# Fitting an antibody to holo-[acyl-carrier-protein] synthase

The starting design is an antibody Fv that sits across two neighbouring patches of holo-[acyl-carrier-protein] synthase from Streptococcus agalactiae serotype V. All structures and outcomes here come from computation, not experiment.

Target sequence: MIVGHGIDLQEIEAITKAYERNQRFAERVLTEQELLLFKGISNPKRQMSFLTGRWAAKEAYSKALGTGIGKVNFHDIEILSDDKGAPLITKEPFNGKSFVSISHSGNYAQASVILEEEK

Starting design: VH: EVQLVQSGAEVKKPGASVKVSCKASGYTFTDAAMHWVRQAPGQGLEWIGYINPKLGRATYRRKFQGRVTMTADTSTSTVYMELSSLRSEDTAVYYCARQEEDGEGDAFDYWGQGTLVTVSS VL: DVQVTQSPSSLSASVGDRVTITCRSSQSLLFKQEDKLFSWYLHKPGKAPQLLIYEASTRASGVPDRFSGSGSGTDFTLTISSLQPEDFATYYCQQVYGDLDTFGQGTKVEIK

Backbone model:
């Protein structure tokens, strides 16, 4: 049974400005494993798209959890890639199944998160 | 010791431009963003924008977009803020402020002494 | 745009008093780490502003223990546990959200 759904649409330029203001913004948002992927991206536009996508996915995840759980940490949520390169939640506070999709178009990234109870 | 030293007071007429300088010392100039904040008489602090001195890229509050330009000269460790099309309401003390290097936040840990810009007819 | 409402606008107090100043953000941030984007400043006429508290609750170097900050979400508080003569000044909170930086309107603390 689906118990949560969240979406977030985020302008890449806004995240780029936040990163340029304080490069530790990436460390605030990304887990150690995500940060390794981020630092390995040489093209600056793709690097900012990656960061924005992970930001949007974590925002969407938090929205799917709702307000009843309270605030979580950015690092409680980790999104890596599966064998096909699709985003995969590898660390999370929710005790159940979770699904994430990330899309980029123009100067935007969008993420959708669905939370499902197993029983 | 971190120091930010600003240029002297300016008196301008409406419609003119002003360029305020902020010379930094005591740290690696390109490692921290530089912000500009103003205070008009009887008013609170108002953030204008910042420049990343390594990249030479600036971000401005929407209110100032189109009238403000920030630049950095890494050879002299100096940031400049130019405000054009001056109005009487632009009369204020203008501060430069360094973004902290050591925390995870974006606080302004060192400030310049302030530059009074007076716009009068 | 995030707006930050600071209260009170002014207060009168005596040396030794406990003083509390509050700021309320128009927007609750979703993650605990975003509370670290909140700071407090002291400003005296003719001087530059001085950082007092950063990351919501951390005292800046050289700031006396009588200053403390607390809060999360939308509500943040600066407390001066025992007001000293040098503490009569205007206090500002500051919040950063994305690339936007917003100061509260200030609280003037006056001697009575």
């Amino acid at each position: 049974m689906i118990v949560g759904h969240g979406i977030d649409l985020q302008e890449i330029e806004a995240i780029t400005k936040a990163y340029e203001r304080n490069q530790r913004f990436a460390e605030r948002v990304l887990t150690e494993q995500e940060l390794l992927l981020f630092k390995g991206i040489s093209n600056p536009k793709r690097q900012m798209s990656f960061l924005t996508g992970r930001w949007a996915a974590k925002e969407a995840y938090s929205k799917a959890l709702g307000t009843g759980i309270g605030k979580v940490n950015f690092h409680d949520i980790e999104i890596l890639s599966d064998d096909k390169g699709a985003p995969l939640i590898t660390k999370e506070p929710f005790n159940g199944k979770s699904f994430v999709s990330i899309s980029h178009s123009g100067n935007y990234a969008q993420a959708s998160v669905i939370l499902e109870e197993e029983k | 010791e971190v120091q930010l030293v600003q240029s002297g007071a300016e008196v301008k007429k409406p419609g003119a431009s002003v360029k305020v300088s902020c010379k930094a010392s005591g740290y690696t100039f390109t490692d921290a963003a530089m912000h500009w904040v103003r205070q008009a008489p009887g008013q609170g602090l108002e953030w204008i924008g910042y420049i990343n001195p390594k990249l030479g890229r600036a971000t401005y509050r929407r209110k100032f977009q189109g009238r403000v330009t920030m630049t950095a000269d890494t050879s002299t460790s100096t940031v400049y803020m130019e405000l054009s099309s001056l109005r009487s309401e632009d009369t204020a003390v203008y501060y430069c402020a360094r973004q902290e290097e050591d925390g995870e936040g974006d606080a302004f840990d060192y400030w310049g002494q302030g530059t009074l810009v007076t716009v009068s007819s | 745009d995030v707006q930050v409402t600071q209260s009170p606008s002014s207060l009168s107090a005596s040396v030794g008093d406990r003083v509390t100043i509050t700021c309320r953000s128009s927007q609750s941030l979703l993650f605990k780490q975003e509370d670290k984007l909140f700071s407090w400043y002291l400003h005296k006429p003719g001087k530059a502003p001085q950082l007092l508290i950063y990351e919501a609750s951390t005292r800046a170097s050289g700031v006396p223990d009588r200053f403390s900050g607390s809060g999360s979400g939308t509500d943040f508080t600066l407390t001066i546990s025992s007001l000293q003569p040098e503490d009569f000044a205007t206090y500002y909170c500051q919040q950063v959200y994305g690339d936007l930086d917003t100061f509260g309107q200030g609280t003037k603390v006056e001697i009575k």

Numbering runs sequentially along each chain, without an antibody numbering scheme. CDR-H2, CDR-H3 and CDR-L3 gather around the target's largely helical stretch from Lys17 to Arg28. CDR-L1 lies against target residues from Lys58 to Lys63 and the loop from Lys71 to Ile77. Each round mutates the baseline, meaning the best design so far.

## CDR-H3 and CDR-L1

Heavy-chain Asp106 forms a salt bridge with target Arg21 and a hydrogen bond with target Asn22. Is the p.Asp106Lys variant predicted to bind more strongly than the baseline? No, more weakly. No reliable pose emerges, but a positive charge beside that arginine probably turns attraction into repulsion.

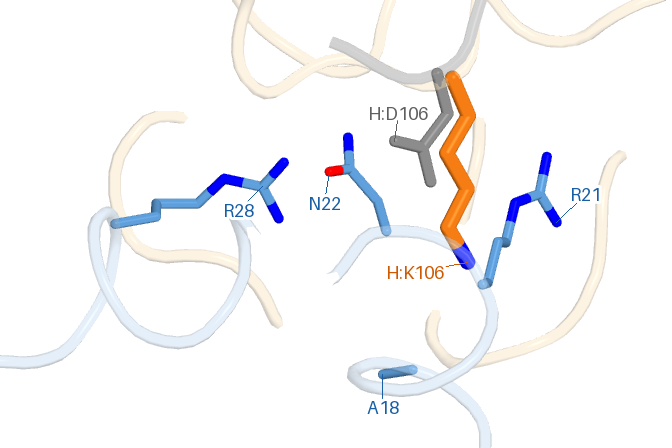
Heavy-chain p.Asp106Lys near target Arg21 and Asn22, with the old side chain gray, the new one orange and target residues blue. In every panel, a dashed line is a polar contact in that particular model; the text follows the consensus of the predictions, so the two can differ.

Light-chain Phe31 nestles among target Lys58, Glu59, Ser62, Val72, Asn73, Phe74 and Ile77. Would p.Phe31Glu be expected to raise or lower binding? Lower it, most likely. The pose is uncertain, though glutamate would sacrifice aromatic packing and bring a like charge toward target Glu59.

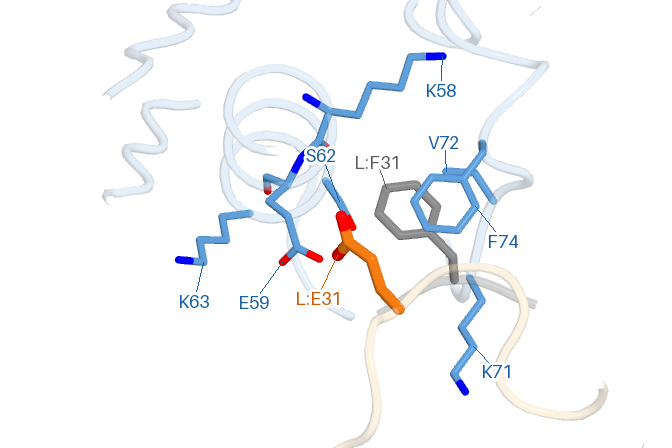
Light-chain p.Phe31Glu near target Lys58, Glu59 and Phe74.

Heavy-chain Gln99 hydrogen-bonds to target Arg21, and the backbone of heavy-chain Asp102 to target Arg24. What would you anticipate from p.Gln99Tyr with p.Asp102Trp? A decline in predicted binding. The variant cannot be placed confidently. Bulky rings may crowd this polar patch, but neither mutation can be blamed alone.

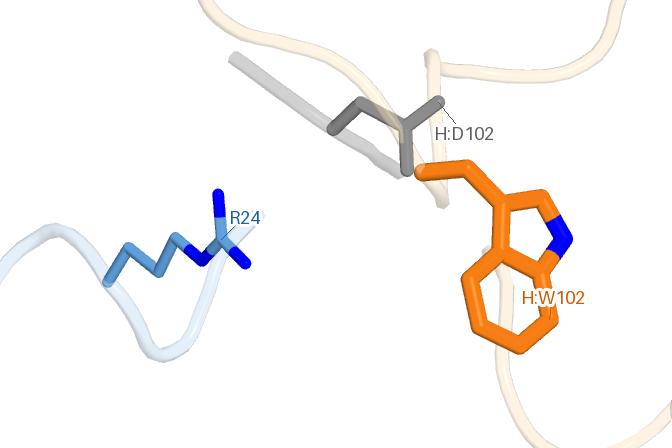
Heavy-chain p.Asp102Trp beside target Arg24.

Heavy-chain Glu104 hydrogen-bonds through its backbone to target Arg28. Would p.Glu104Asp mature affinity? No, it erodes predicted affinity. There is no dependable pose, and the old contact does not explain the loss, since aspartate keeps both backbone and charge.

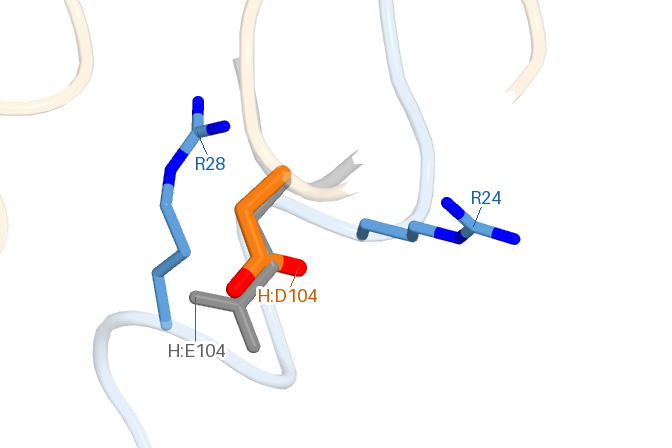
Heavy-chain p.Glu104Asp near target Arg24 and Arg28.

Assume light-chain p.Phe31Thr replaces the ring lodged between the target's helix and loop. Is binding predicted to drop? Yes. The new contacts are unclear, but the threonine and glutamate results together suggest that this site needs a large hydrophobic side chain.

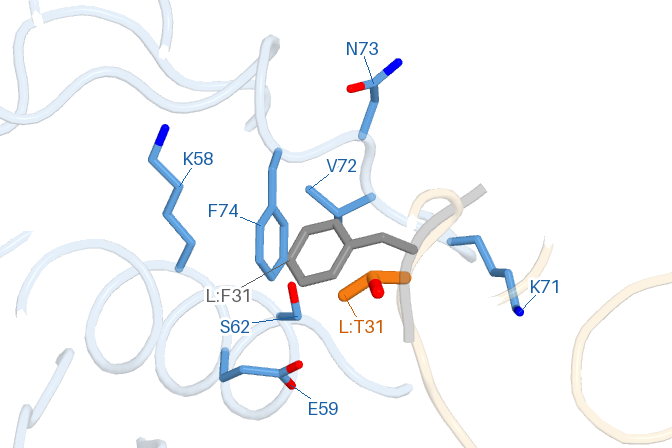
Light-chain p.Phe31Thr near target Ser62, Val72 and Phe74.

Light-chain Gln33 touches target Arg28, Asn73 and Phe74, hydrogen-bonding to the backbone of the last. Is p.Gln33Tyr a stronger binder in the model? No, weaker. Its placement is unresolved, and a rigid ring may be unable to reproduce glutamine's hydrogen bond.

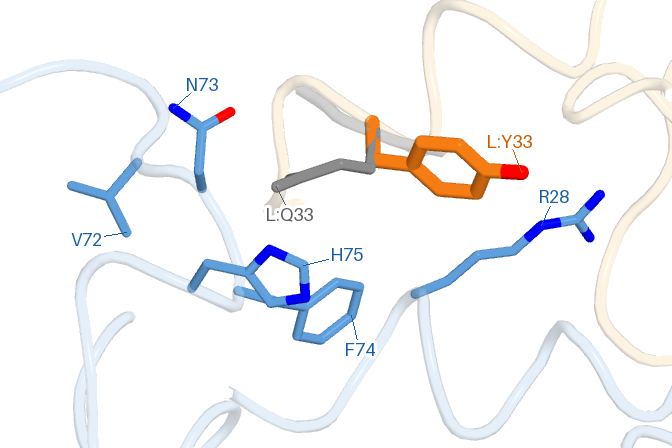
Light-chain p.Gln33Tyr near target Arg28, Asn73 and Phe74.

## Around target Lys17

Heavy-chain Tyr50 hydrogen-bonds to the backbone of target Lys17 and leans on target Arg21. Should we expect p.Tyr50Gln to raise or lower binding? Lower it, most likely. No clear pose results. Glutamine can form hydrogen bonds, but probably cannot replace a ring's broad contact with arginine.

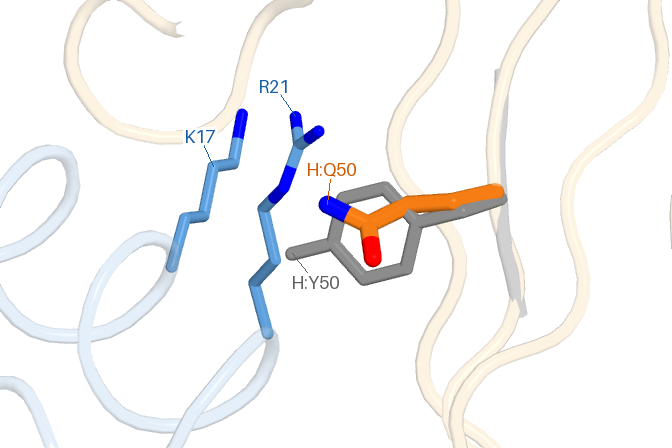
Heavy-chain p.Tyr50Gln near target Lys17 and Arg21.

Light-chain Asp99 rests against target Lys17 without forming a salt bridge. What would you anticipate from p.Asp99Ile? An improvement in predicted binding, and this becomes the baseline. Isoleucine touches both Lys17 and Ala18 of the target, probably suiting the lysine's hydrocarbon stem and the alanine's methyl group. Elsewhere, heavy-chain Asp106 gains a salt bridge to target Arg28, while heavy-chain Gln99 loses its bond to the backbone of target Arg21.

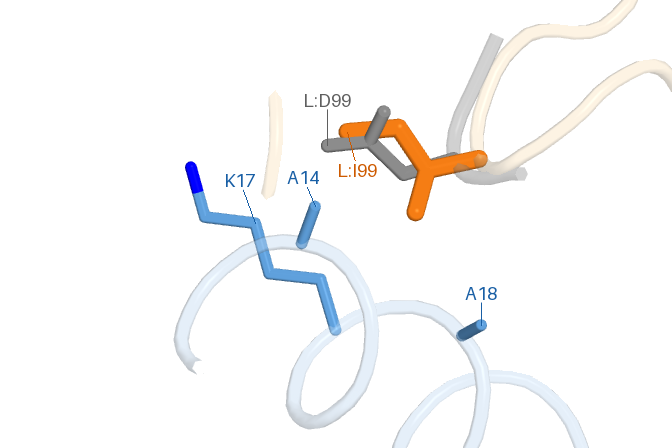
Light-chain p.Asp99Ile near target Ala14, Lys17 and Ala18.

## The target's Phe74 loop and Arg21 helix

In this baseline, light-chain Gln33 touches target Asn73 and Phe74 and still bonds to the latter's backbone. Would p.Gln33Asp mature affinity? No, predicted affinity stays about flat, so glutamine remains. Aspartate preserves those contacts and adds a hydrogen bond from its own backbone to target Asn73, without evident benefit.

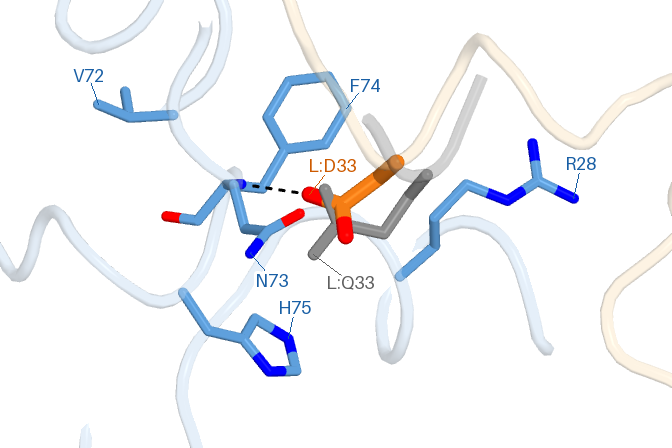
Light-chain p.Gln33Asp near target Asn73 and Phe74.

Light-chain Leu30 touches target Glu59, while light-chain Gln33 holds the target's Phe74 loop. With p.Leu30Thr and p.Gln33Tyr together, is binding predicted to drop? Yes, steeply, and no trustworthy pose remains. Tyrosine is already unfavorable alone in the starting design, and losing leucine's packing may add to the cost.

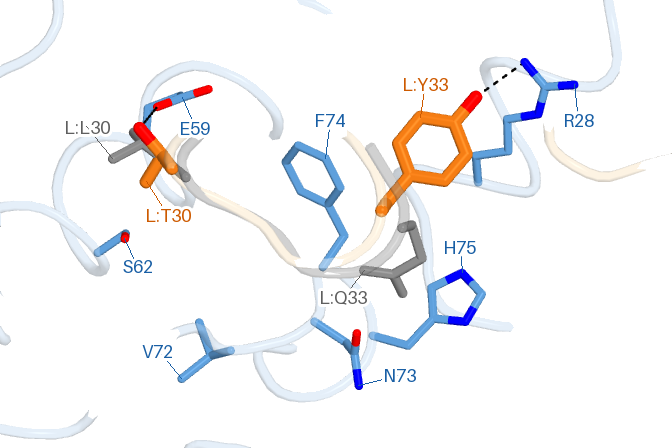
Light-chain p.Leu30Thr and p.Gln33Tyr near target Glu59, Asn73 and Phe74.

Heavy-chain Tyr50 still contacts target Lys17 and Arg21. Does p.Tyr50Gln make a stronger predicted binder on this baseline? No, a far weaker one. The pose is again uncertain, and the repeated loss suggests that the ring matters in both backgrounds.

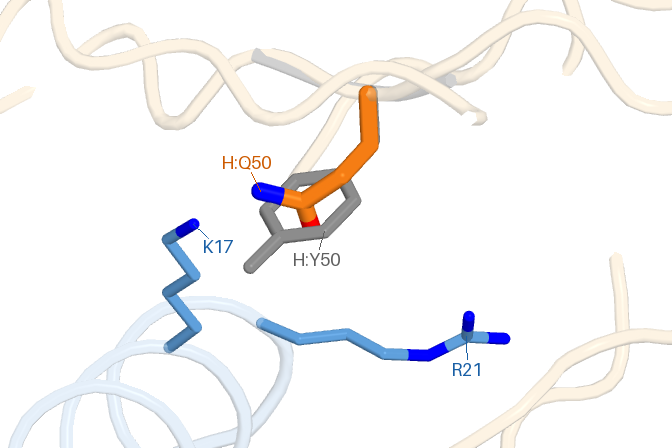
Heavy-chain p.Tyr50Gln laid onto the earlier pose, with target Lys17 and Arg21.

The backbone of light-chain Leu29 bonds to target Lys71, and light-chain Gln33 meets target Asn73 and Phe74. Would p.Leu29Val with p.Gln33Thr be expected to raise or lower binding? Lower it, most likely. The contacts cannot be assigned, nor the mutations separated. Both new side chains branch near the backbone, which might distort CDR-L1.

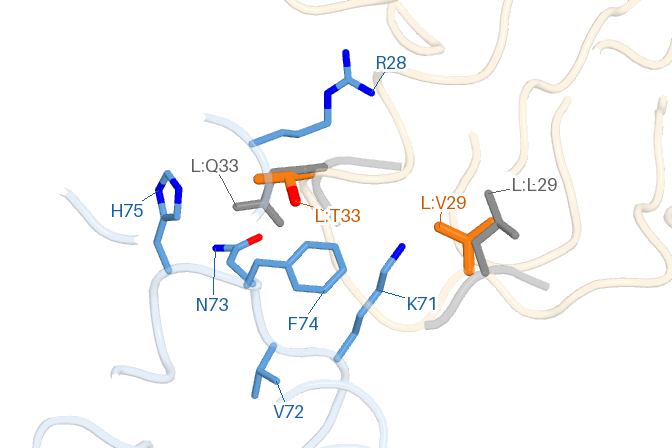
Light-chain p.Leu29Val and p.Gln33Thr near target Lys71, Asn73 and Phe74.

Heavy-chain Asn52 bonds to the backbone of target Glu20, and light-chain Asp101 forms a salt bridge with target Arg21. What would you anticipate from p.Asn52Ser plus p.Asp101Glu? A decline in computed binding, with no settled pose. Both mutations alter side-chain reach, so either could misalign a polar contact.

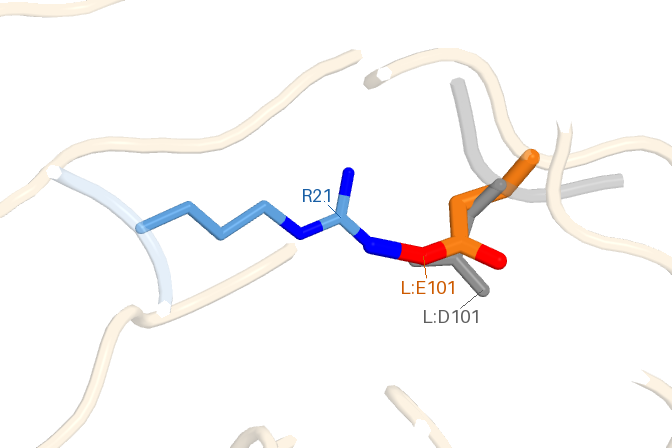
Light-chain p.Asp101Glu beside target Arg21.

## The light-chain loops and CDR-H1

Light-chain Ile99 lies against target Lys17 and Ala18. Would p.Ile99Tyr mature affinity? Yes, predicted affinity rises greatly, and tyrosine enters the baseline. It touches target Ala14 and Lys17, while light-chain Lys32 gains contact with target Asn73. The longer, flatter side chain probably covers the helix surface better.

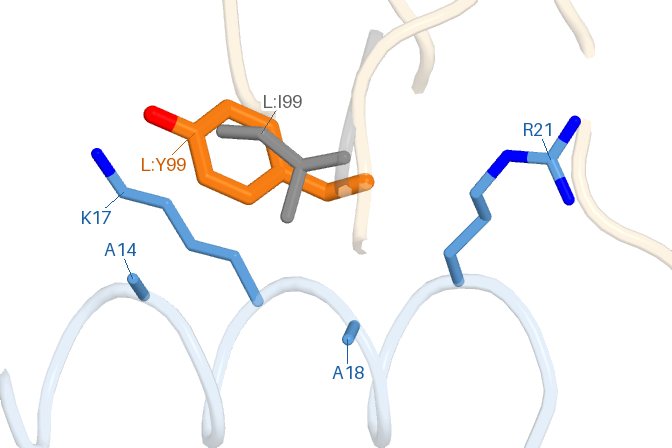
Light-chain p.Ile99Tyr near target Ala14, Lys17, Ala18 and Arg21.

Light-chain Leu30 now touches target Glu59, Ser62 and Lys63. Assume p.Leu30Ile is introduced: is binding predicted to drop? Yes, sharply. Isoleucine keeps no stable contact, and light-chain Gln33 loses its bond to the backbone of target Phe74. Because leucine and isoleucine are isomers, shape is the likely cause.

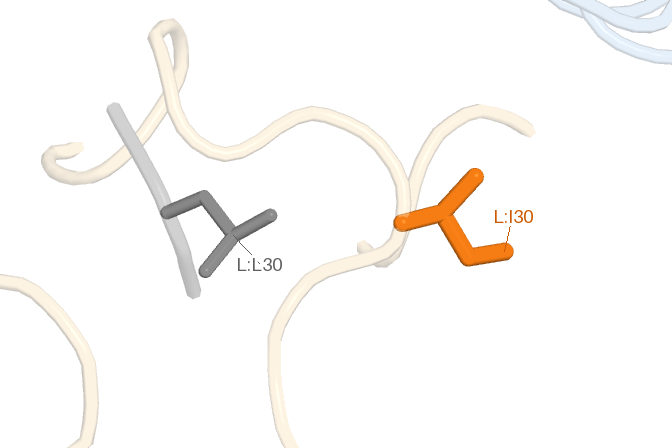
Light-chain p.Leu30Ile, with the old binder laid onto the new pose.

Light-chain Lys32 lies along target Lys71 to Asn73, pairing backbones with target Val72, while light-chain Tyr99 covers target Ala14 and Lys17. Do p.Lys32Tyr and p.Tyr99Phe together give a stronger predicted binder? No, a far weaker one. The phenylalanine retains its predecessor's contacts and adds target Ala18, and light-chain Tyr97 gains a hydrogen bond to target Glu59. However, light-chain Tyr32 finds no lasting partner, and light-chain Leu29 and Gln33 lose their holds on target Lys71 and Phe74. This points to a disturbed CDR-L1, though neither mutation is tested alone.

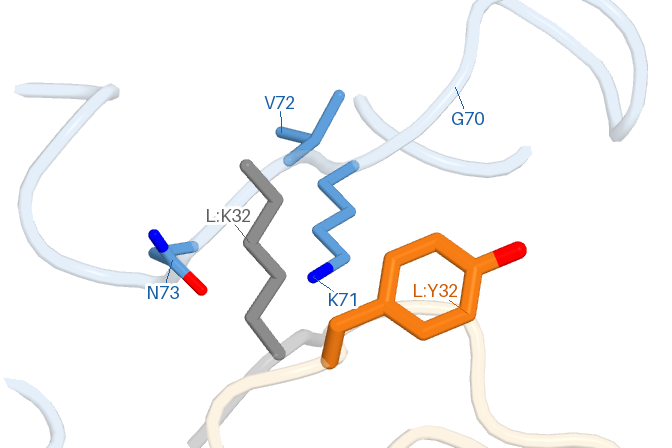
Light-chain p.Lys32Tyr near target Lys71, Val72 and Asn73.

Heavy-chain Ala33 only grazes target Arg21, and light-chain Gly98 scarcely reaches target Ala18 and Arg21. Would p.Ala33Val with p.Gly98Leu be expected to raise or lower binding? Raise it, most likely, and both join the baseline. Valine presses against target Arg21, and leucine reaches target Ala18, Phe25 and Trp55. Light-chain Tyr99 gains a backbone hydrogen bond to target Arg21. That arginine loses its contact with heavy-chain His35 and its bond to the heavy-chain Asp106 backbone, and heavy-chain Gly105 releases target Asn22. Added hydrophobic packing plausibly outweighs these losses, but the credit belongs to the pair.

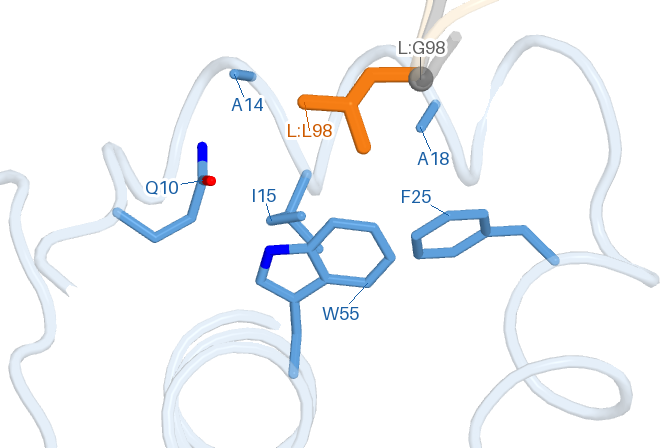
Light-chain p.Gly98Leu near target Ala18, Phe25 and Trp55.

## The whole interface

The best design carries heavy-chain p.Ala33Val with light-chain p.Gly98Leu and p.Asp99Tyr, and is predicted to bind far better than the start.

Final design: VH: EVQLVQSGAEVKKPGASVKVSCKASGYTFTDAVMHWVRQAPGQGLEWIGYINPKLGRATYRRKFQGRVTMTADTSTSTVYMELSSLRSEDTAVYYCARQEEDGEGDAFDYWGQGTLVTVSS VL: DVQVTQSPSSLSASVGDRVTITCRSSQSLLFKQEDKLFSWYLHKPGKAPQLLIYEASTRASGVPDRFSGSGSGTDFTLTISSLQPEDFATYYCQQVYLYLDTFGQGTKVEIK

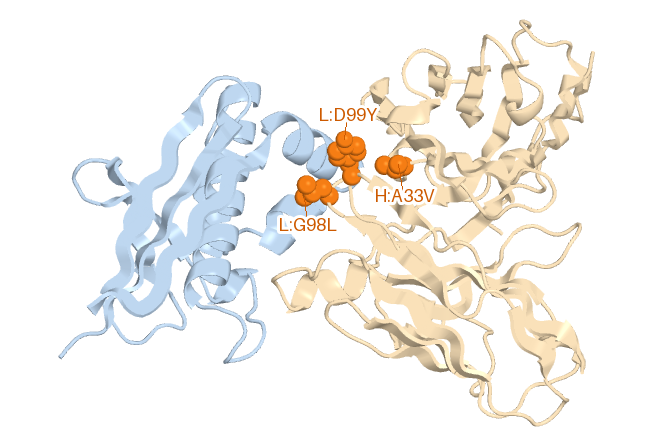
The final complex, with the target pale blue, the binder pale orange and side chains that differ from the start as orange spheres.

The predictions favor covering the target's nonpolar surface around Ala14, Ala18, Phe25 and Trp55. Tyrosine at light-chain position 99 has the clearest support, while light-chain Leu98 and heavy-chain Val33 are supported jointly. Around target Arg21, they favor keeping aromatic heavy-chain Tyr50 and acidic heavy-chain Asp106. Nearby heavy-chain Glu104 is also best retained, as are heavy-chain Asn52 and Gln99 and light-chain Asp101, though these three are tested only in paired mutations.

In CDR-L1, the predictions favor the ring of light-chain Phe31, the shape of Leu30, the backbone pairing of Lys32, and glutamine or aspartate at position 33 to bond with the target's backbone. They argue against tyrosine at that position, a positive charge at heavy-chain position 106, trading interface rings for smaller polar groups, and assuming that a conservative mutation is harmless.